Researcher: This site on a Streptomyces DUF6415 family natural product biosynthesis protein sets a greasy patch beside charged and polar side chains. How does a helical minibinder cover the one while satisfying the other?

The target sequence is MDRPPAATLDLVQRVSIDAVTISETISQALSMGVTPLDLDALVELDEELREHIALLLPEACETARHLAPADADVHRLRTRLSGIDQEARLPLPRVVFLAHVQVQLLARDCQWLLARHTAEGGR

The starting binder is MYIEDKIEFLYEFVKKAFKFIESEKPKNKIKLIKEIIKYLEKRKEIVERIKDEFDKEESEELIKILKEIIEVFKKLLKKLKEE

This is the structural model for those sequences.
């Protein structure tokens, strides 16, 4: 335990999901629901949420790929994952109302992905 | 469930959009409604892209609702342009 190998620590840090940071981004996005205030703030949240989805989505898709394809619940799961992927590809609208709507949708998708990651990882 | 969640979102979206349009300055309403229609068309395109992969019946219901909502905003847009 005297000195951990640097390459091993880097690999663990690279695959590690920072659930606290992701949860904070989700909370910021969802708490904005009362007043559309600032497009610059929405742009920042949009970028952060897309980065979080990009971290979470491949893991969820990999897990889904190993499930029995004939199961109806697996079909619903894969539909949701495909929808999240497609929604994350939509450009942020420049109208503040629509930008706010889009950020809230990304936050709900990210929240769902994070909850799934936590349940599957035991944390 | 995914499709049901999106249907609920659309009804809330319509309510919020009408309130926002109502509060906008008259000169900005037409531009706002055009952007709302454009956004809804892009969302309908997403559902159309994924409908054949998984659950056709539920996806078709969501597409139908999106079409109906888009027509509502198109009729509103036409009415406002005639004023």
């Amino acid at each position: 335990m005297d000195r951990p190998p640097a390459a091993t620590l880097d690999l663990v840090q690279r695959v590690s999901i920072d659930a606290v940071t992701i949860s904070e981004t989700i909370s910021q996005a969802l708490s904005m629901g009362v007043t559309p205030l600032d497009l610059d703030a929405l742009v920042e949240l949009d970028e952060e949420l897309r980065e979080h989805i990009a971290l979470l989505l491949p893991e969820a898709c990999e897990t889904a790929r190993h499930l029995a394809p004939a199961d109806a619940d697996v079909h619903r799961l894969r539909t949701r994952l495909s929808g999240i992927d497609q929604e994350a590809r939509l450009p942020l609208p420049r109208v503040v109302f629509l930008a706010h709507v889009q950020v809230q949708l990304l936050a709900r998708d990210c929240q769902w992905l994070l909850a799934r990651h936590t349940a599957e990882g035991g944390r | 469930m995914y499709i049901e969640d999106k249907i609920e979102f659309l009804y809330e979206f319509v309510k919020k959009a009408f309130k926002f349009i109502e509060s906008e300055k008259p000169k900005n309403k037409i531009k706002l409604i055009k952007e709302i229609i454009k956004y809804l068309e892009k969302r309908k395109e997403i559902v159309e892209r994924i409908k054949d992969e998984f659950d056709k019946e539920e996806s078709e219901e969501l597409i139908k609702i999106l079409k109906e909502i888009i027509e509502v905003f198109k009729k509103l847009l036409k009415k406002l342009k005639e004023e």

Modeller: Its first two helices lay hydrophobic side chains over the target's Phe97, Leu98 and Val101, while charged ones pair with the target's Arg80 and Glu87. All structures and outcomes here are computed, with no experiment to confirm them.

Researcher: What about E35D/F54L? In the binder's second helix, Glu35 touches the target's Val95, and Phe54 covers its His75, Arg78, Thr79 and Ser82.

Modeller: Predicted affinity holds about level, so the parent sequence stays. Asp35 keeps Val95, and Leu54 keeps only Thr79. A new contact from binder Ile50 to target Gln86 may compensate.

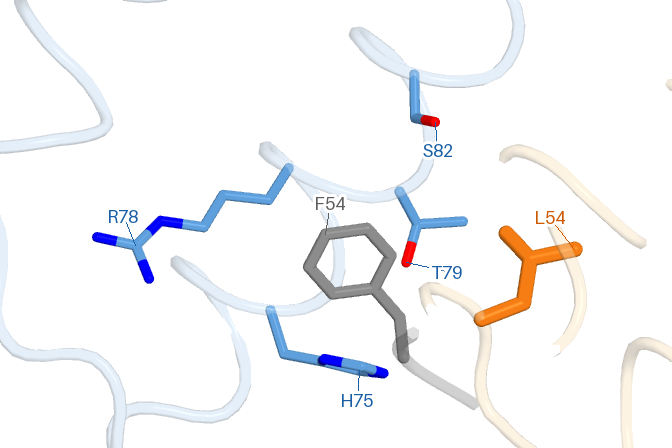
F54L near target His75, Arg78, Thr79 and Ser82, with the old side chain gray, the new one orange and target residues blue. These views use one predicted model apiece and draw its polar contacts as dashes; some don't hold up in repeat predictions, and the text doesn't count them.

Researcher: And R43Y, replacing a second-helix salt bridge to target Glu87?

Modeller: It is about as likely to bind, by the model, and is not kept. Tyr43 hydrogen-bonds to Glu87 and touches target Leu105, perhaps offsetting the lost charge pair. Binder Tyr39 loses its hydrogen bond to target Gln102, while salt bridges form to target Arg108 and Asp109.

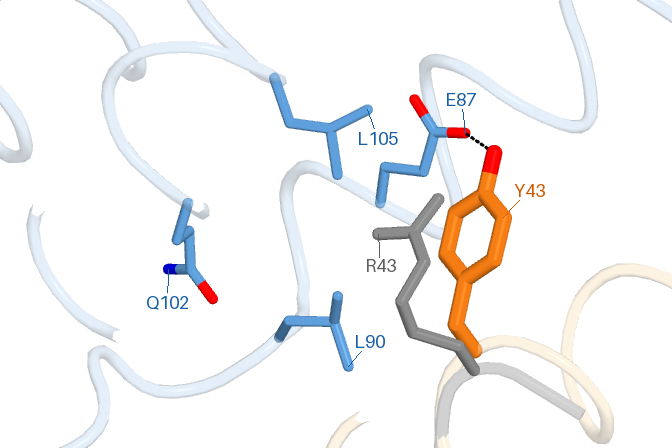
R43Y with target Glu87, Leu90, Gln102 and Leu105.

Researcher: Ala17, in the first helix, rests against target Phe97. What does A17V do?

Modeller: Predicted affinity falls. Val17 touches the same ring, so the contacts don't explain it, though a branched side chain may crowd the spot or suit the helix less.

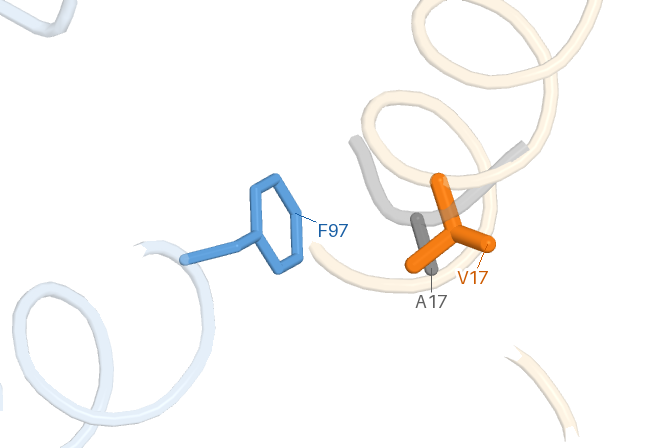
A17V beside target Phe97.

Researcher: K6H/E35I alters the first-helix lysine paired with target Glu87 and the glutamate on Val95.

Modeller: That variant is far less likely to bind, by the model, and has no reliable placement. Mostly uncharged histidine would be a poor salt-bridge partner, but either mutation could be responsible.

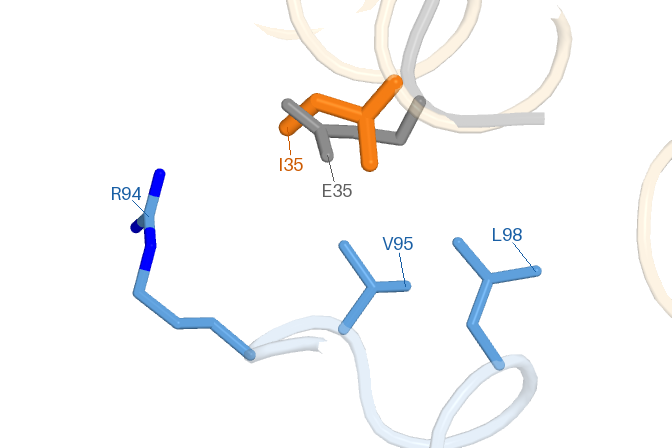
E35I near target Arg94, Val95 and Leu98.

Researcher: How about Y39I? This second-helix tyrosine lies on target Pro93, Leu98 and Val101 and hydrogen-bonds to Gln102.

Modeller: Predicted affinity falls sharply, leaving the binding mode uncertain. Isoleucine is hydrophobic too, but probably lacks the ring's reach across that patch.

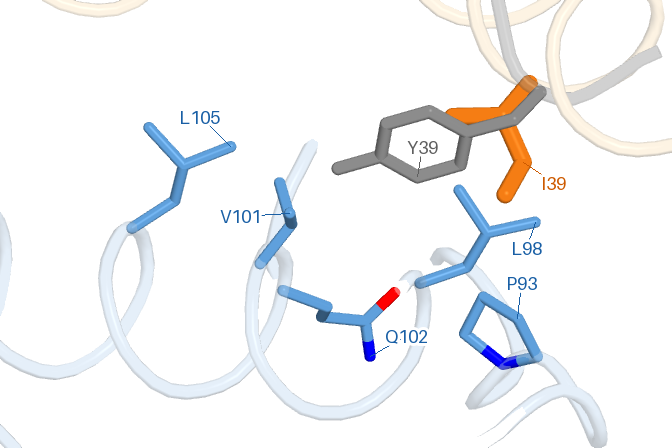
Y39I with target Pro93, Leu98, Val101 and Gln102.

Researcher: F9L/Y39H changes that tyrosine along with first-helix Phe9, which contacts target Val101 and Leu105.

Modeller: There is a steep fall in predicted affinity, and no dependable arrangement emerges. Shrinking both rings plausibly leaves the greasy patch poorly covered, though their shares are unclear.

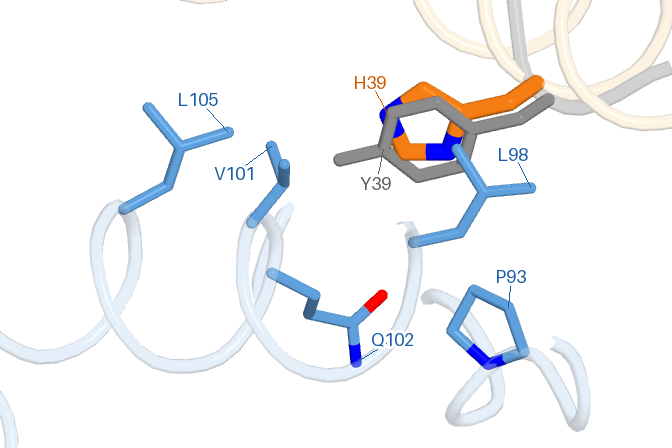
Y39H with target Pro93, Leu98, Val101 and Gln102.

Researcher: And E35I/I46E? Glu35 borders target Val95, while second-helix Ile46 sits against target Gln86, Glu87 and Leu90.

Modeller: By the model, it is much less likely to bind, with no trustworthy position on the target. Glu46 could be repelled by Glu87, but Ile35 appears in both this and an earlier large loss, so it is also suspect.

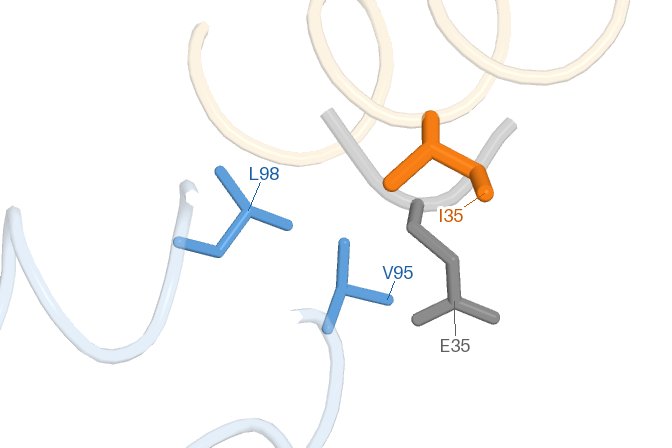
E35I near target Val95 and Leu98.

Researcher: What does F9L do alone, at the contact with target Val101 and Leu105?

Modeller: Predicted affinity falls, though less than when paired with Y39H. Leu9 touches target Leu105 and Arg108 but misses Val101, suggesting that the ring's reach matters.

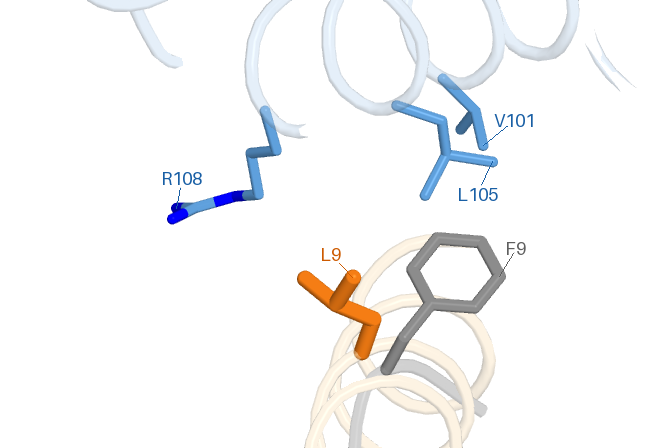
F9L with target Val101, Leu105 and Arg108.

Researcher: I46V trims the side chain facing target Gln86, Glu87 and Leu90.

Modeller: Predicted affinity hardly moves, and the starting binder remains the parent sequence. Val46 loses Glu87 but keeps the other two, which may suffice. Binder Glu53 also gains backbone hydrogen bonds with target His75 and Thr79.

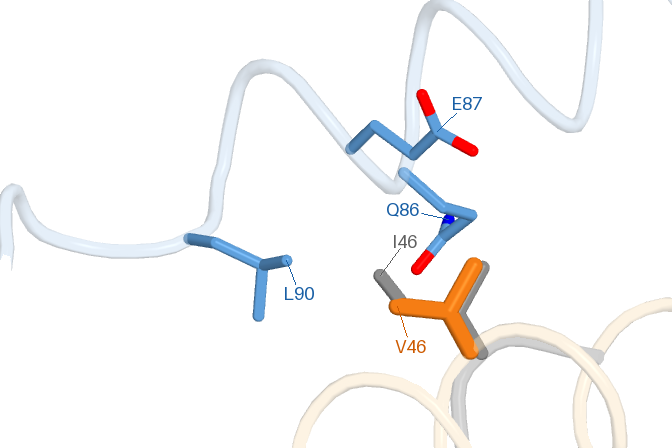
I46V with target Gln86, Glu87 and Leu90.

Researcher: What of M1S/L32Y? Met1, at the binder's tip, has no lasting contact, and second-helix Leu32 only grazes target Val95.

Modeller: Predicted affinity rises, and this becomes the parent sequence. Tyr32 settles against Val95, while Ser1 just brushes target Arg80. The larger ring may extend the hydrophobic cover, but neither mutation is isolated.

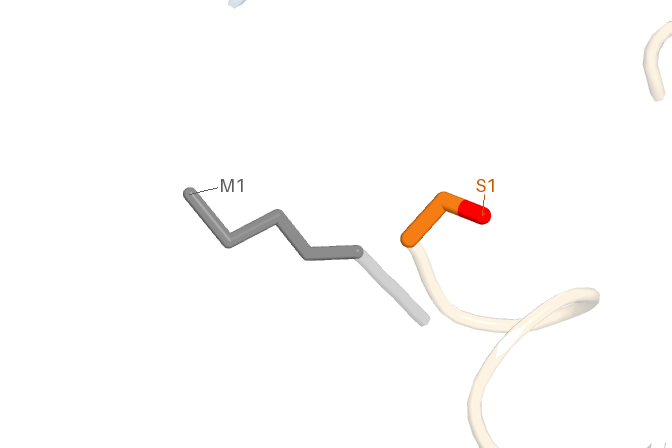
M1S, with no target residue close enough to draw.

Researcher: On that background, what about F9V, again at the ring touching target Val101 and Leu105?

Modeller: A large fall in predicted affinity follows. Like leucine, Val9 meets Leu105 and Arg108 but misses Val101, and binder Lys16 loses target Phe97. New salt bridges to target Arg108 and Asp109 apparently cannot replace the ring.

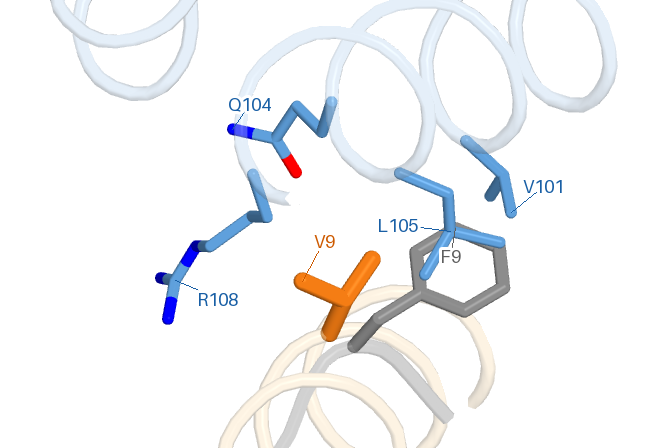
F9V with target Val101, Leu105 and Arg108, the old binder overlaid on the new pose.

Researcher: K16N/S23K changes two first-helix positions. Lys16 leans on target Phe97, and Ser23 has no regular partner.

Modeller: Predicted affinity is essentially unchanged, and neither is carried forward. Asn16 still touches Phe97 and Lys23 finds no partner, so the charge at 16 seems dispensable.

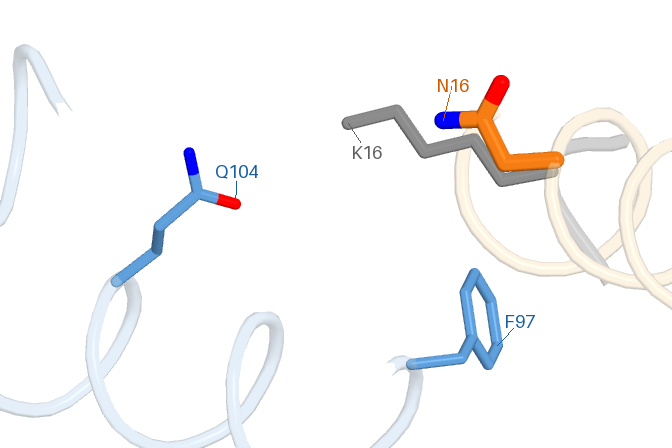
K16N near target Phe97 and Gln104.

Researcher: And I36N/R43M in the second helix? Ile36 now contacts target Leu98, and Arg43 pairs with Glu87.

Modeller: The variant is far less likely to bind, by the model, and cannot be placed reliably. Asparagine brings polarity to a greasy contact, and methionine offers neither arginine's salt bridge nor tyrosine's hydrogen bond. Either could account for it.

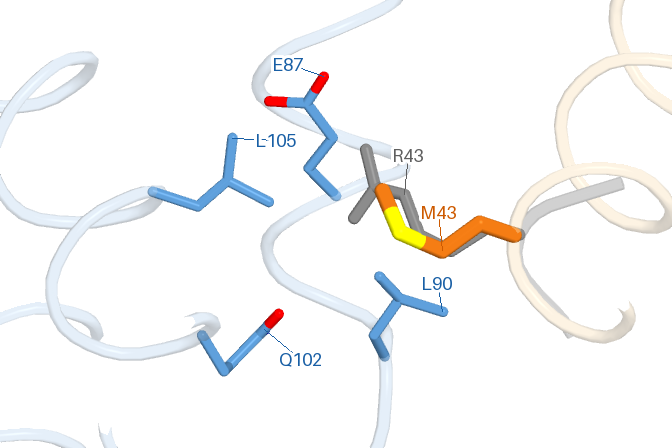
R43M with target Glu87, Leu90, Gln102 and Leu105.

Researcher: In F13M/D55E, first-helix Phe13 spans target Phe97, Leu98 and Val101, while loop residue Asp55 skims target His75.

Modeller: Predicted affinity falls. Glu55 gains a salt bridge to target Arg76, but Met13 loses Leu98, and binder Glu53 loses its hydrogen bond to target Ser82. Thinner hydrophobic packing may outweigh the new charge pair, though the effects aren't separated.

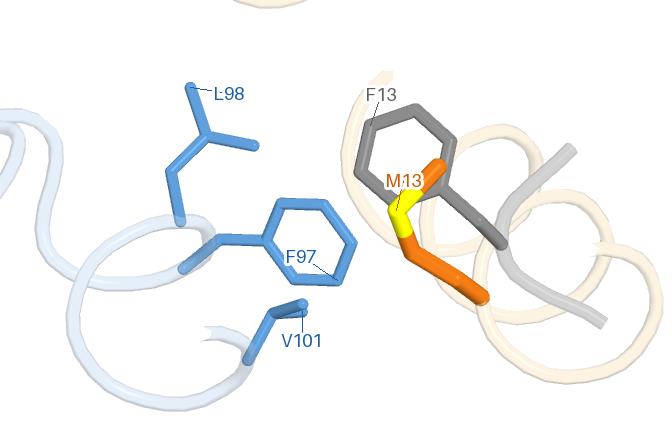
F13M with target Phe97, Leu98 and Val101.

Researcher: What about I50N/E53Y, late in the second helix? Ile50 lightly touches target Ser82, Gly83 and Gln86, and Glu53 hydrogen-bonds to Ser82.

Modeller: This one is less likely to bind, by the model. Asn50 meets Gln86, and Tyr53 lies on Ser82 with a backbone hydrogen bond to target Thr79. Binder Arg49 loses its hydrogen bond to Gln86, which might contribute, but neither mutation can be singled out.

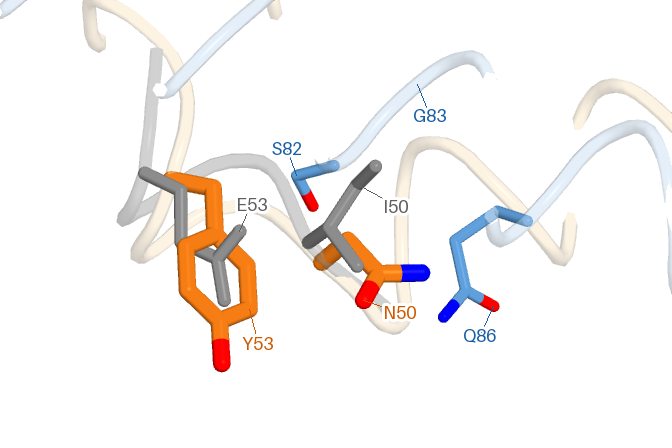
I50N/E53Y with target Ser82, Gly83 and Gln86.

Researcher: K56D reverses the charge of a loop residue that has no settled target contact.

Modeller: Predicted affinity rises, so Asp56 joins the parent sequence. It hydrogen-bonds to target His75 and touches Thr79, and an acid probably suits this arginine-rich stretch better than lysine. Binder Arg43 and Ile50 add packing, while the bonds from binder Asp5 to target Arg80 and binder Tyr39 to target Gln102 disappear.

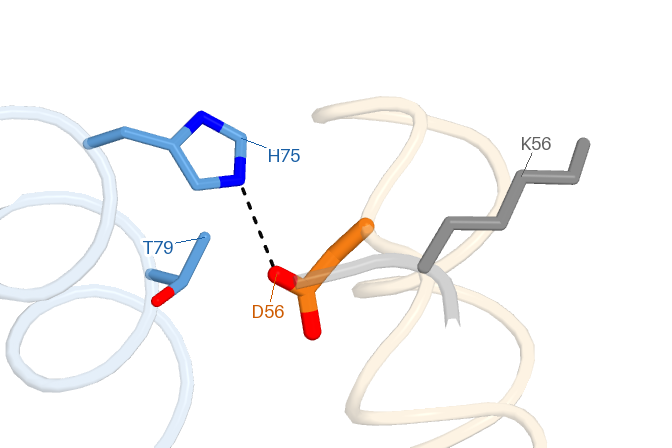
K56D with target His75 and Thr79, the old binder overlaid on the new pose.

Researcher: And I50V, where the isoleucine now rests on target Thr79, Ser82 and Gly83?

Modeller: Predicted affinity stays about the same, as does the parent sequence. Val50 loses only Gly83, and restored hydrogen bonds to target Gln102 and Ser82 may balance that.

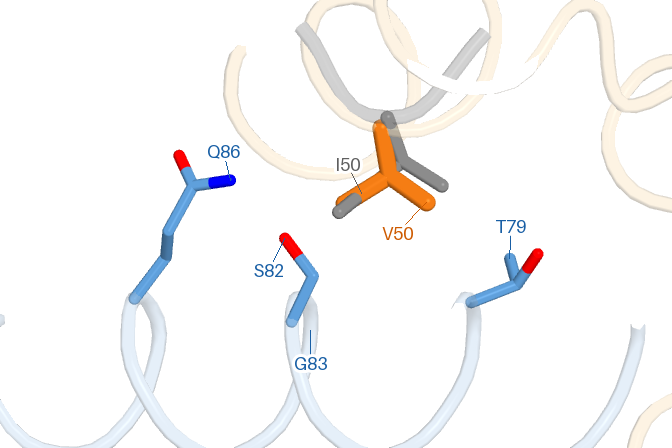
I50V with target Thr79, Ser82, Gly83 and Gln86.

Researcher: Which design comes out best overall?

Modeller: The one carrying M1S/L32Y/K56D, which is far more likely to bind than the start, by the model.

Its sequence is SYIEDKIEFLYEFVKKAFKFIESEKPKNKIKYIKEIIKYLEKRKEIVERIKDEFDDEESEELIKILKEIIEVFKKLLKKLKEE

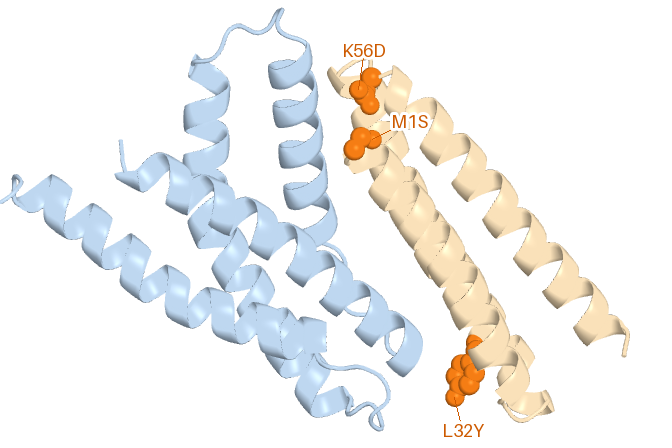
The final complex, with the target pale blue, the binder pale orange and side chains that differ from the start as orange spheres.

Researcher: So what does this target want from a binder?

Modeller: The predictions favor large aromatics over its hydrophobic patch, most clearly binder Phe9 and Tyr39, and probably Phe13. Tyr39's ring seems more important than its hydrogen bond. They also favor a small Ala17 against target Phe97 and an acidic Asp56 near target His75, with Tyr32 on target Val95 a likely help.

Binder position 43 accepts arginine or tyrosine as a partner for target Glu87, and positions 46 and 50 accept isoleucine or valine. Evidence for keeping binder Lys6, an acid at 35 and hydrophobic Ile36 comes only from paired mutations. The predictions argue against shrinking the rings at 9 and 39, putting valine at 17, or relying on extra salt bridges to replace hydrophobic packing.